# Side-chain replacements in a minibinder against MntR

The target is the transcriptional regulator MntR from Planctomycetota.

Target sequence: MATKKQKINRHSRVRSDHRTELAEDYVEAIADIVDASGTCRAVDLAQQFQVSHVTVNRTISRLERDGYVTTAPYAPIELTKAGRRLAETSQQRHEVVFQFLLAIGVGESAAAADSEGIEHHVSPETLAAMKAFLDEQ

Starting binder sequence: SEEARREVEQALRILKEAVREGGSRRVLAYALRIFKKYLDDPEVREEAEEGIRIFKEAFARRRAAQ

Predicted structure:
């Protein structure tokens, strides 16, 4: 039978992956919105993710506690250096996966959907292999 | 360069399809990053600027439709 440590690690990893995915999605969205329009506010994220302002504020508080954003009353949400770095990592991972799917013949619409479903779960080894394949094209 | 032309043309196709079909934020953001990457390349600058204009119009429409 699987050991208690192994079973516990799988459950903890699943919950950790979800929090990591949420953090990555939020910092990437903040970066994208700032790049598109100059400022990002909680209403922008509520609209982006189709969630309530309460949900956005809770997530932003978590991100601030974790060092990825800063907030102040009546001010836009800002990424810290760590938050910007996480956003860029997430953007780059998405680009590699998306371009890999296109390169192997997946249509653009399907590649967009599938890259979003896959990219948070691609191991560093797999991502490196995808990037190497693209570099040799 | 040929790579820049290929990437910008692909990003334009992706952006136009995403605008038409209601594509995800991440696909729109990806296209914008490609256009900005090549603004300094004179071979594709005009196409990259067109891509940014299309992105901005789509972004504005999404905000107005709320």

All structures and binding effects described here are computed predictions, not measurements.

## Glu3→Arg

Glu3→Arg is predicted to improve binding greatly. On binder helix 1, Glu3 has no lasting target contact, whereas Arg3 forms a salt bridge with target Asp135, a likely source of the gain. The hydrogen bond from helix 1 to target Gln99 also passes from binder Gln10 to Glu7. This variant becomes the template, the best design so far, on which later variants are built and against which they are judged.

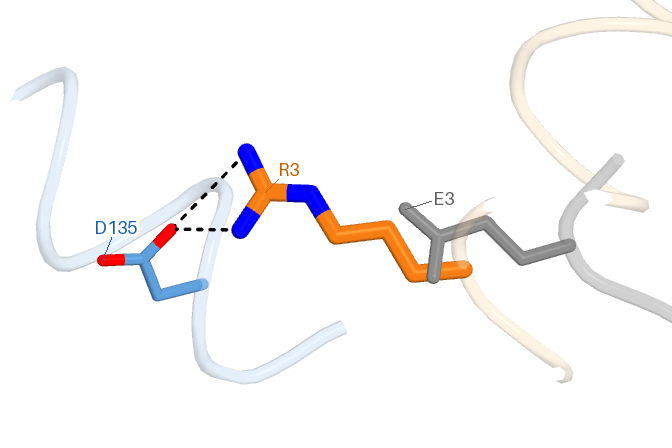
Glu3→Arg beside target Asp135, with the old side chain gray, the new one orange and the target residue blue. The close-ups each come from a single predicted structure, whose polar contacts are dashed; some don't hold up in repeat predictions, and the text doesn't count them.

## Phe59→Leu

With Phe59→Leu in place, the binder is expected to bind about as well as the template. Phe59, on helix 3, rests against target Ala36 and Ser37, which the smaller leucine only grazes. That packing appears to contribute little, and the template is kept.

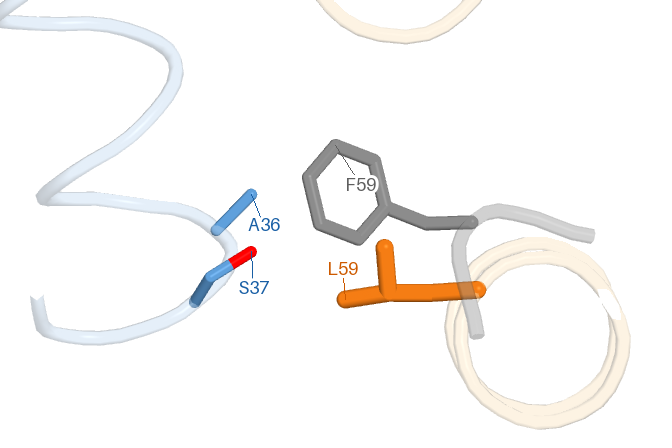
Phe59→Leu with target Ala36 and Ser37.

## Arg26→Leu

Arg26→Leu is a large loss for predicted binding. On helix 2, Arg26 forms salt bridges with target Glu28 and Glu119 and lies against His94 and Glu116. The variant cannot be placed reliably on the target, so its contacts are unknown. A nonpolar side chain probably suits this acidic site poorly, and Arg26 stays.

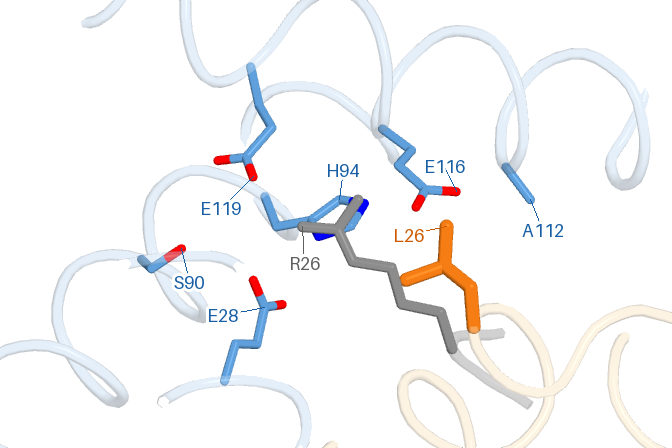
Arg26→Leu with target Glu28, Ser90, His94, Ala112, Glu116 and Glu119.

## Phe59→Ala

The Phe59→Ala variant's modelled grip is about as tight as the template's. Alanine gives up the packing against target Ala36 and Ser37, again suggesting that the ring is dispensable. The replacement is not carried forward.

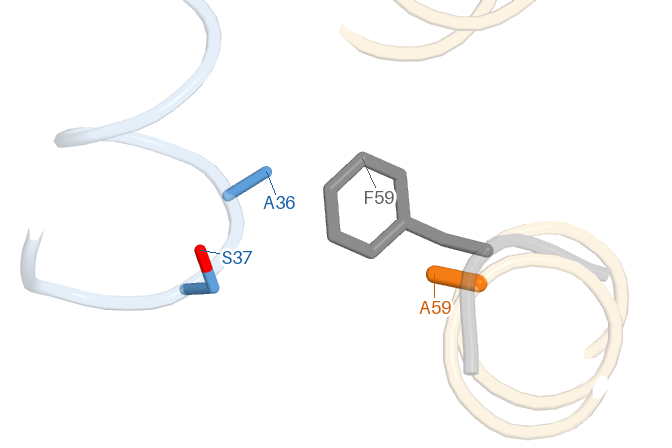
Phe59→Ala with target Ala36 and Ser37.

## Arg3→Lys + Gln66→Trp

Once Arg3→Lys + Gln66→Trp is in the sequence, predicted affinity is lower. Lys3 keeps the positive charge but loses the salt bridge to target Asp135. At the binder's C-terminus, Trp66 still lies against target Gln47 but lacks the glutamine's hydrogen bond. Either loss could be responsible, and neither replacement is kept.

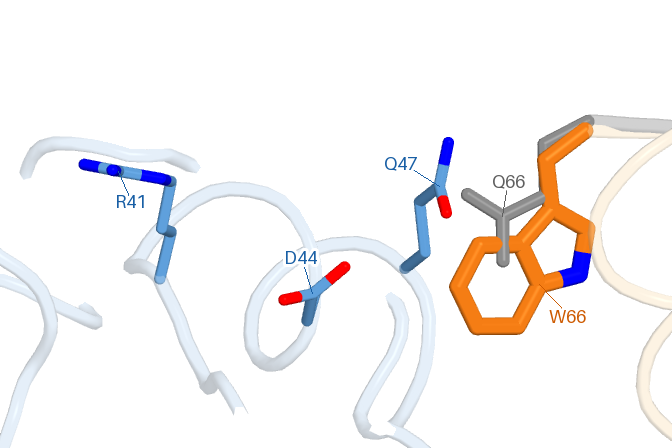
Gln66→Trp with target Arg41, Asp44 and Gln47.

## Arg25→Phe

Computed binding moves upward after Arg25→Phe. In the template, Arg25 on helix 2 only brushes target Gln47 and Gln48. Phenylalanine settles against target Asp32, Ile33, Ala36 and Gln48, and its ring probably covers this partly nonpolar patch better than a flexible, charged chain does. The variant becomes the template.

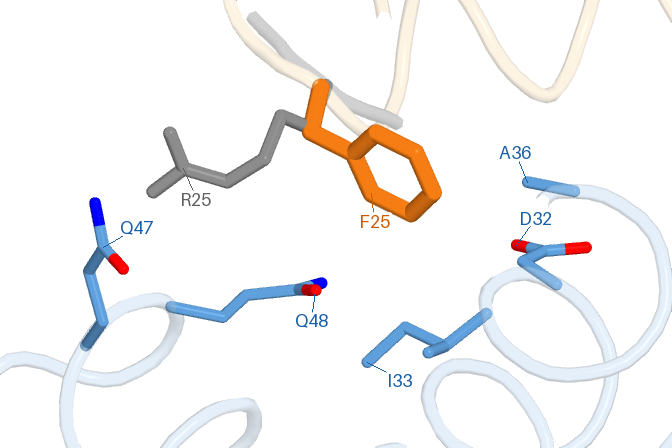
Arg25→Phe with target Asp32, Ile33, Ala36, Gln47 and Gln48.

## Tyr30→Phe

Tyr30→Phe weakens predicted binding. This helix 2 ring still meets target Glu95, Phe98 and Gln99, but the hydrogen bond to Gln99 and the contact with His94 are gone. The two side chains differ only by a hydroxyl, so its polar interaction probably matters. Tyr30 is retained.

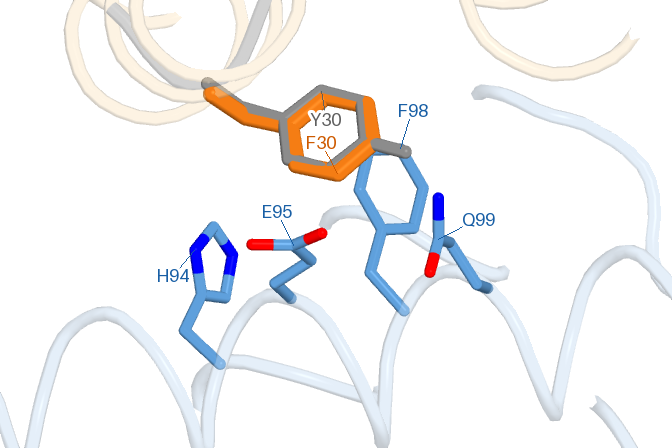
Tyr30→Phe with target His94, Glu95, Phe98 and Gln99.

## Glu17→Arg + Leu32→Asn

With Glu17→Arg + Leu32→Asn in place, the binder is expected to bind better. On helix 1, Glu17 sits near the like charge of target Glu108, whereas Arg17 lies against that residue and forms a salt bridge with it. Binder position 32, on helix 2, hardly reaches target Asp35 in either form. The charge reversal is the likelier cause, although it is not tested alone. Both replacements enter the template.

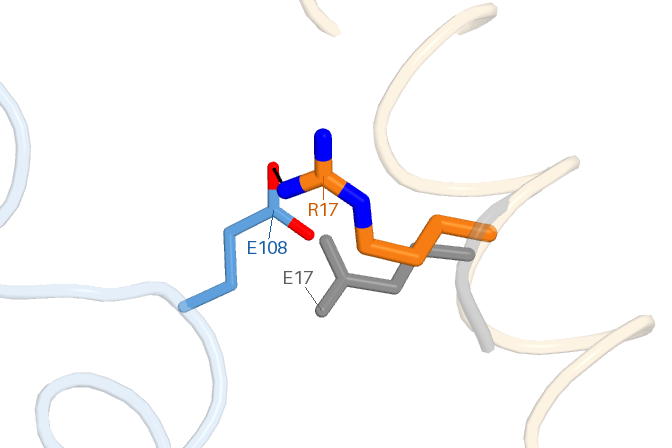
Glu17→Arg with target Glu108.

## Glu7→Lys

Glu7→Lys is roughly binding-neutral in the prediction. Glu7, on helix 1, hydrogen-bonds to target Gln99 but lies close to the target's acidic Glu95. Lysine removes both the repulsion and the bond, leaving only a glancing contact with Gln99, so the effects may cancel. The template keeps Glu7.

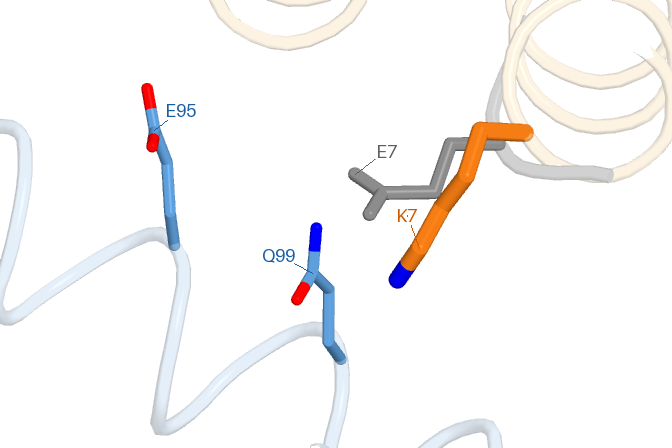
Glu7→Lys with target Glu95 and Gln99.

## Phe25→Leu + Phe55→His

The Phe25→Leu + Phe55→His variant's modelled grip is looser than the template's. Leu25 loses the packing against target Asp32 and Ile33 and scarcely reaches Gln48, while His55 on helix 3 preserves the contact with target Ala36. Binder Lys36 also loses its salt bridge to target Asp35. The contacts point to the smaller side chain at position 25, but a cost from His55 cannot be excluded. Neither is kept.

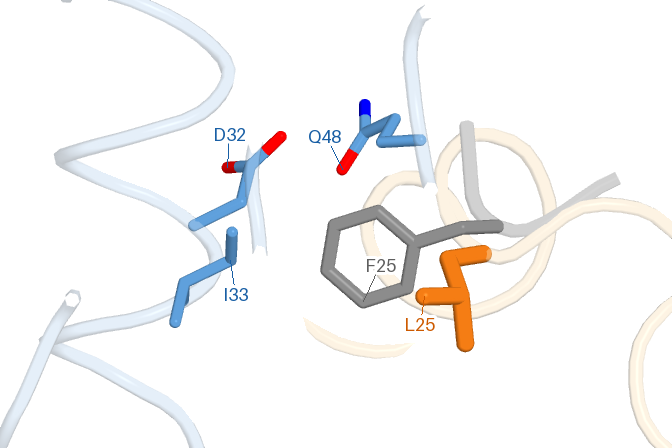
Phe25→Leu with target Asp32, Ile33 and Gln48.

## Arg6→Ala + Arg33→Glu

With Arg6→Ala + Arg33→Glu in the sequence, predicted affinity is essentially unchanged. Arg6, on helix 1, has only a marginal contact with target Gln137 to lose. On helix 2, Glu33 gives up the arginine's salt bridge to target Asp32 and hydrogen bond to His94, and sits near the like charges of Asp32 and Asp35. New hydrogen bonds from Glu33 to target Gln91 and from binder Arg26 to target His94 may compensate. The template stands.

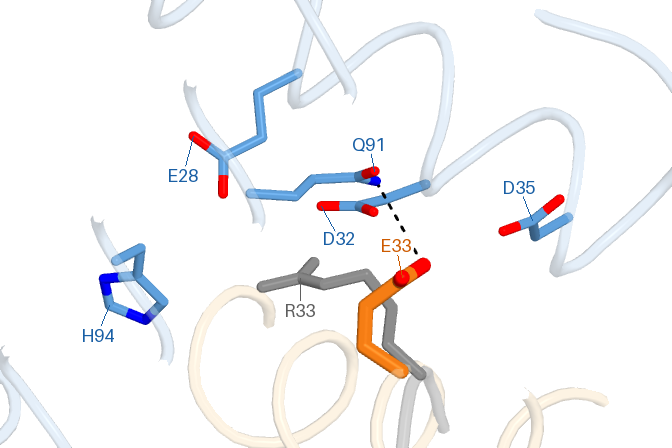
Arg33→Glu with target Glu28, Asp32, Asp35, Gln91 and His94.

## Ile14→Arg

Computed binding moves downward after Ile14→Arg. Ile14, on helix 1, rests against target Glu108. Arginine keeps that contact, adds a salt bridge to it and reaches target Leu102, so its own contacts do not explain the decline. It may disturb its neighbours, since binder Glu7 loses its hydrogen bond to target Gln99 and binder Arg17 its packing against Glu108. Ile14 stays.

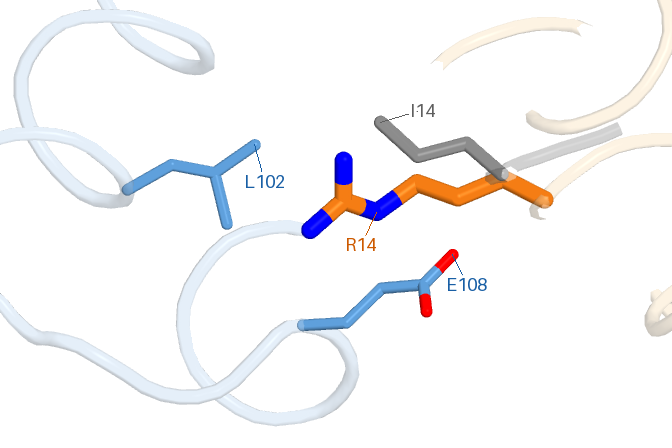
Ile14→Arg with target Leu102 and Glu108.

## Arg26→Lys

Arg26→Lys has no appreciable effect on predicted binding. Lysine keeps the salt bridge to target Glu119 and the contact with His94, and pairs with target Asp25 in place of Glu28. Set beside the leucine variant, this suggests that positive charge is the main requirement here. The template retains arginine.

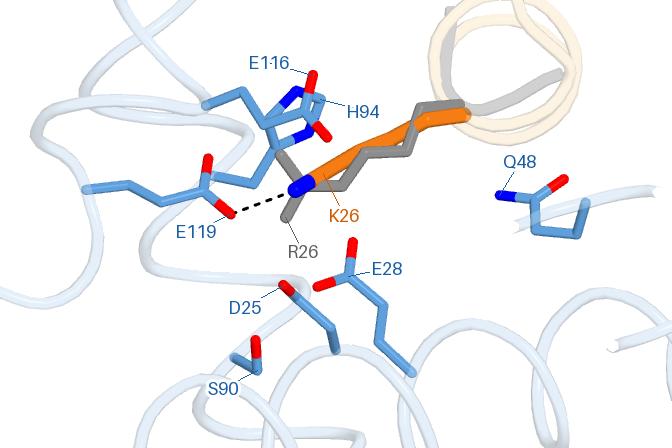
Arg26→Lys with target Asp25, Glu28, Gln48, Ser90, His94, Glu116 and Glu119.

## Arg17→Lys + Asn32→Tyr

With Arg17→Lys + Asn32→Tyr in place, the binder is expected to bind about as well as the template. Lys17 stays against target Glu108 without the salt bridge, and Tyr32 gains a contact with target Ala36. Avoiding a negative charge at binder position 17 may therefore matter more than the bridge itself. Neither replacement is adopted.

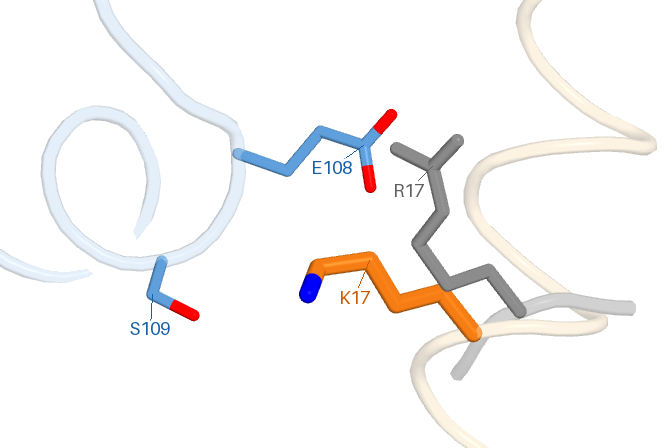
Arg17→Lys with target Glu108 and Ser109.

## Asn32→Tyr

Asn32→Tyr alone is predicted to be binding-neutral. Tyrosine trades a faint contact with target Asp35 for packing against Ala36, while binder Phe59 loses touch with target Ile33. The added bulk brings no evident net benefit, and Asn32 remains.

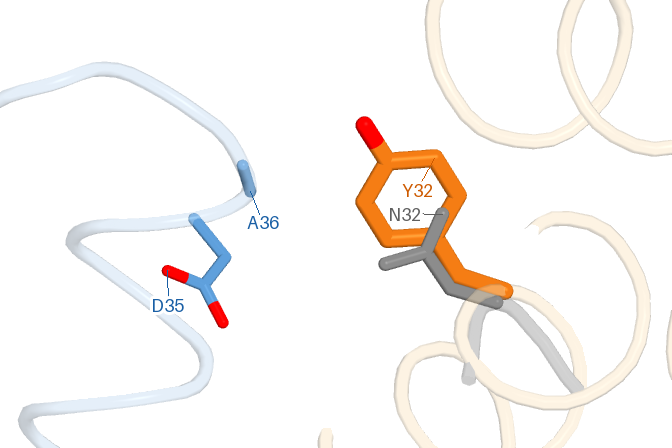
Asn32→Tyr with target Asp35 and Ala36.

## Ala29→Tyr + Phe59→Glu

The Ala29→Tyr + Phe59→Glu variant's modelled grip is neither clearly tighter nor looser. On helix 2, Ala29 touches only target Asp32, while Tyr29 also covers Ile33 and Ala36. Binder Phe25 loses its contacts with target Asp32 and Ile33, so one ring may simply displace the other. Glu59 exchanges the phenylalanine's packing for a hydrogen bond to target Ser37. The template is unchanged.

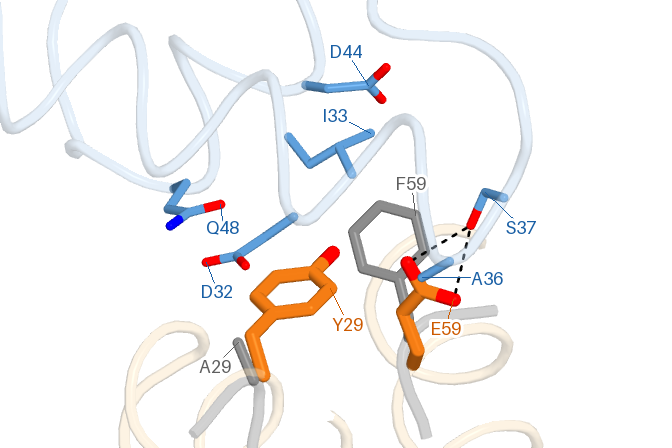
Ala29→Tyr + Phe59→Glu with target Asp32, Ile33, Ala36, Ser37, Asp44 and Gln48.

## Val27→Leu + Arg33→Tyr

Once Val27→Leu + Arg33→Tyr is introduced, predicted affinity stays about the same. On helix 2, Val27 only skims target Ala112, whereas leucine fits against both Ala112 and Phe98. Tyr33 lies along target Gln91, Gln92 and Glu95 but lacks the arginine's bonds to Asp32 and His94. Added packing may offset the lost polar contacts, and neither replacement is kept.

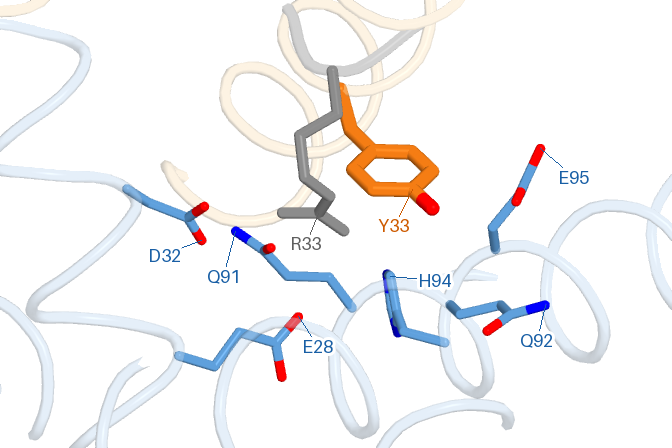
Arg33→Tyr with target Glu28, Asp32, Gln91, Gln92, His94 and Glu95.

## Ile14→Asn + Arg33→Thr

Computed binding moves sharply downward after Ile14→Asn + Arg33→Thr. Asn14 still meets target Glu108, while Thr33 loses the bonds to target Asp32 and His94 and hardly reaches Gln91. Binder Glu7 also loses its hydrogen bond to target Gln99. The tolerated Glu33 and Tyr33 both stay against Gln91, so threonine may be too short, and both new residues generally favor helices less than those they replace. Their effects cannot be separated, and neither is adopted.

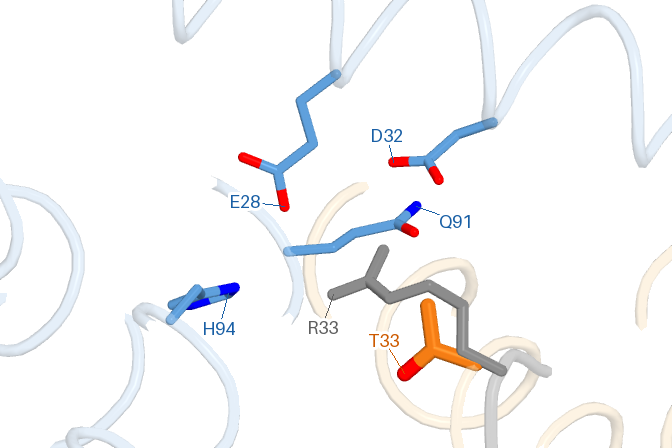
Arg33→Thr with target Glu28, Asp32, Gln91 and His94.

## Glu3→Arg + Glu17→Arg + Arg25→Phe + Leu32→Asn

The template carrying these four replacements is the best design overall. Its interface is modelled with confidence, and its predicted binding is far better than that of the starting design.

Final binder sequence: SERARREVEQALRILKRAVREGGSFRVLAYANRIFKKYLDDPEVREEAEEGIRIFKEAFARRRAAQ

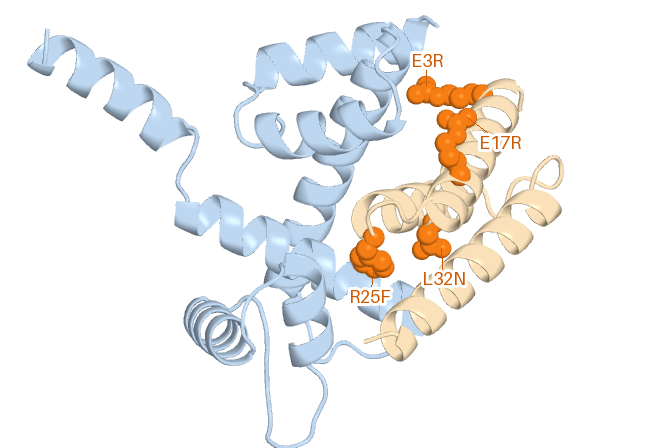
The final complex, with the target pale blue, the binder pale orange and side chains that differ from the start as orange spheres.

## What the predictions favor

The predictions favor positive side chains at particular acidic sites on MntR. Binder position 26 calls for arginine or lysine at the cluster around target Glu119, and position 3 does best with arginine facing target Asp135. Position 17 appears to suit either basic residue beside target Glu108. Alongside these charges, the favored binder residues are Phe25 against target Asp32, Ile33 and Gln48, Tyr30 with its hydroxyl available to target Gln99, and Ile14 on helix 1.

Binder positions 32 and 59 tolerate varied side chains, and position 33 accepts glutamate or tyrosine in the pairs tested. The predictions argue against leucine at 26, phenylalanine at 30 and arginine at 14, the last showing that an extra salt bridge need not help. On the less direct evidence of paired replacements, they also disfavor an acid at 17, lysine at 3 with tryptophan at 66, leucine at 25 with histidine at 55, and especially short polar residues at both 14 and 33.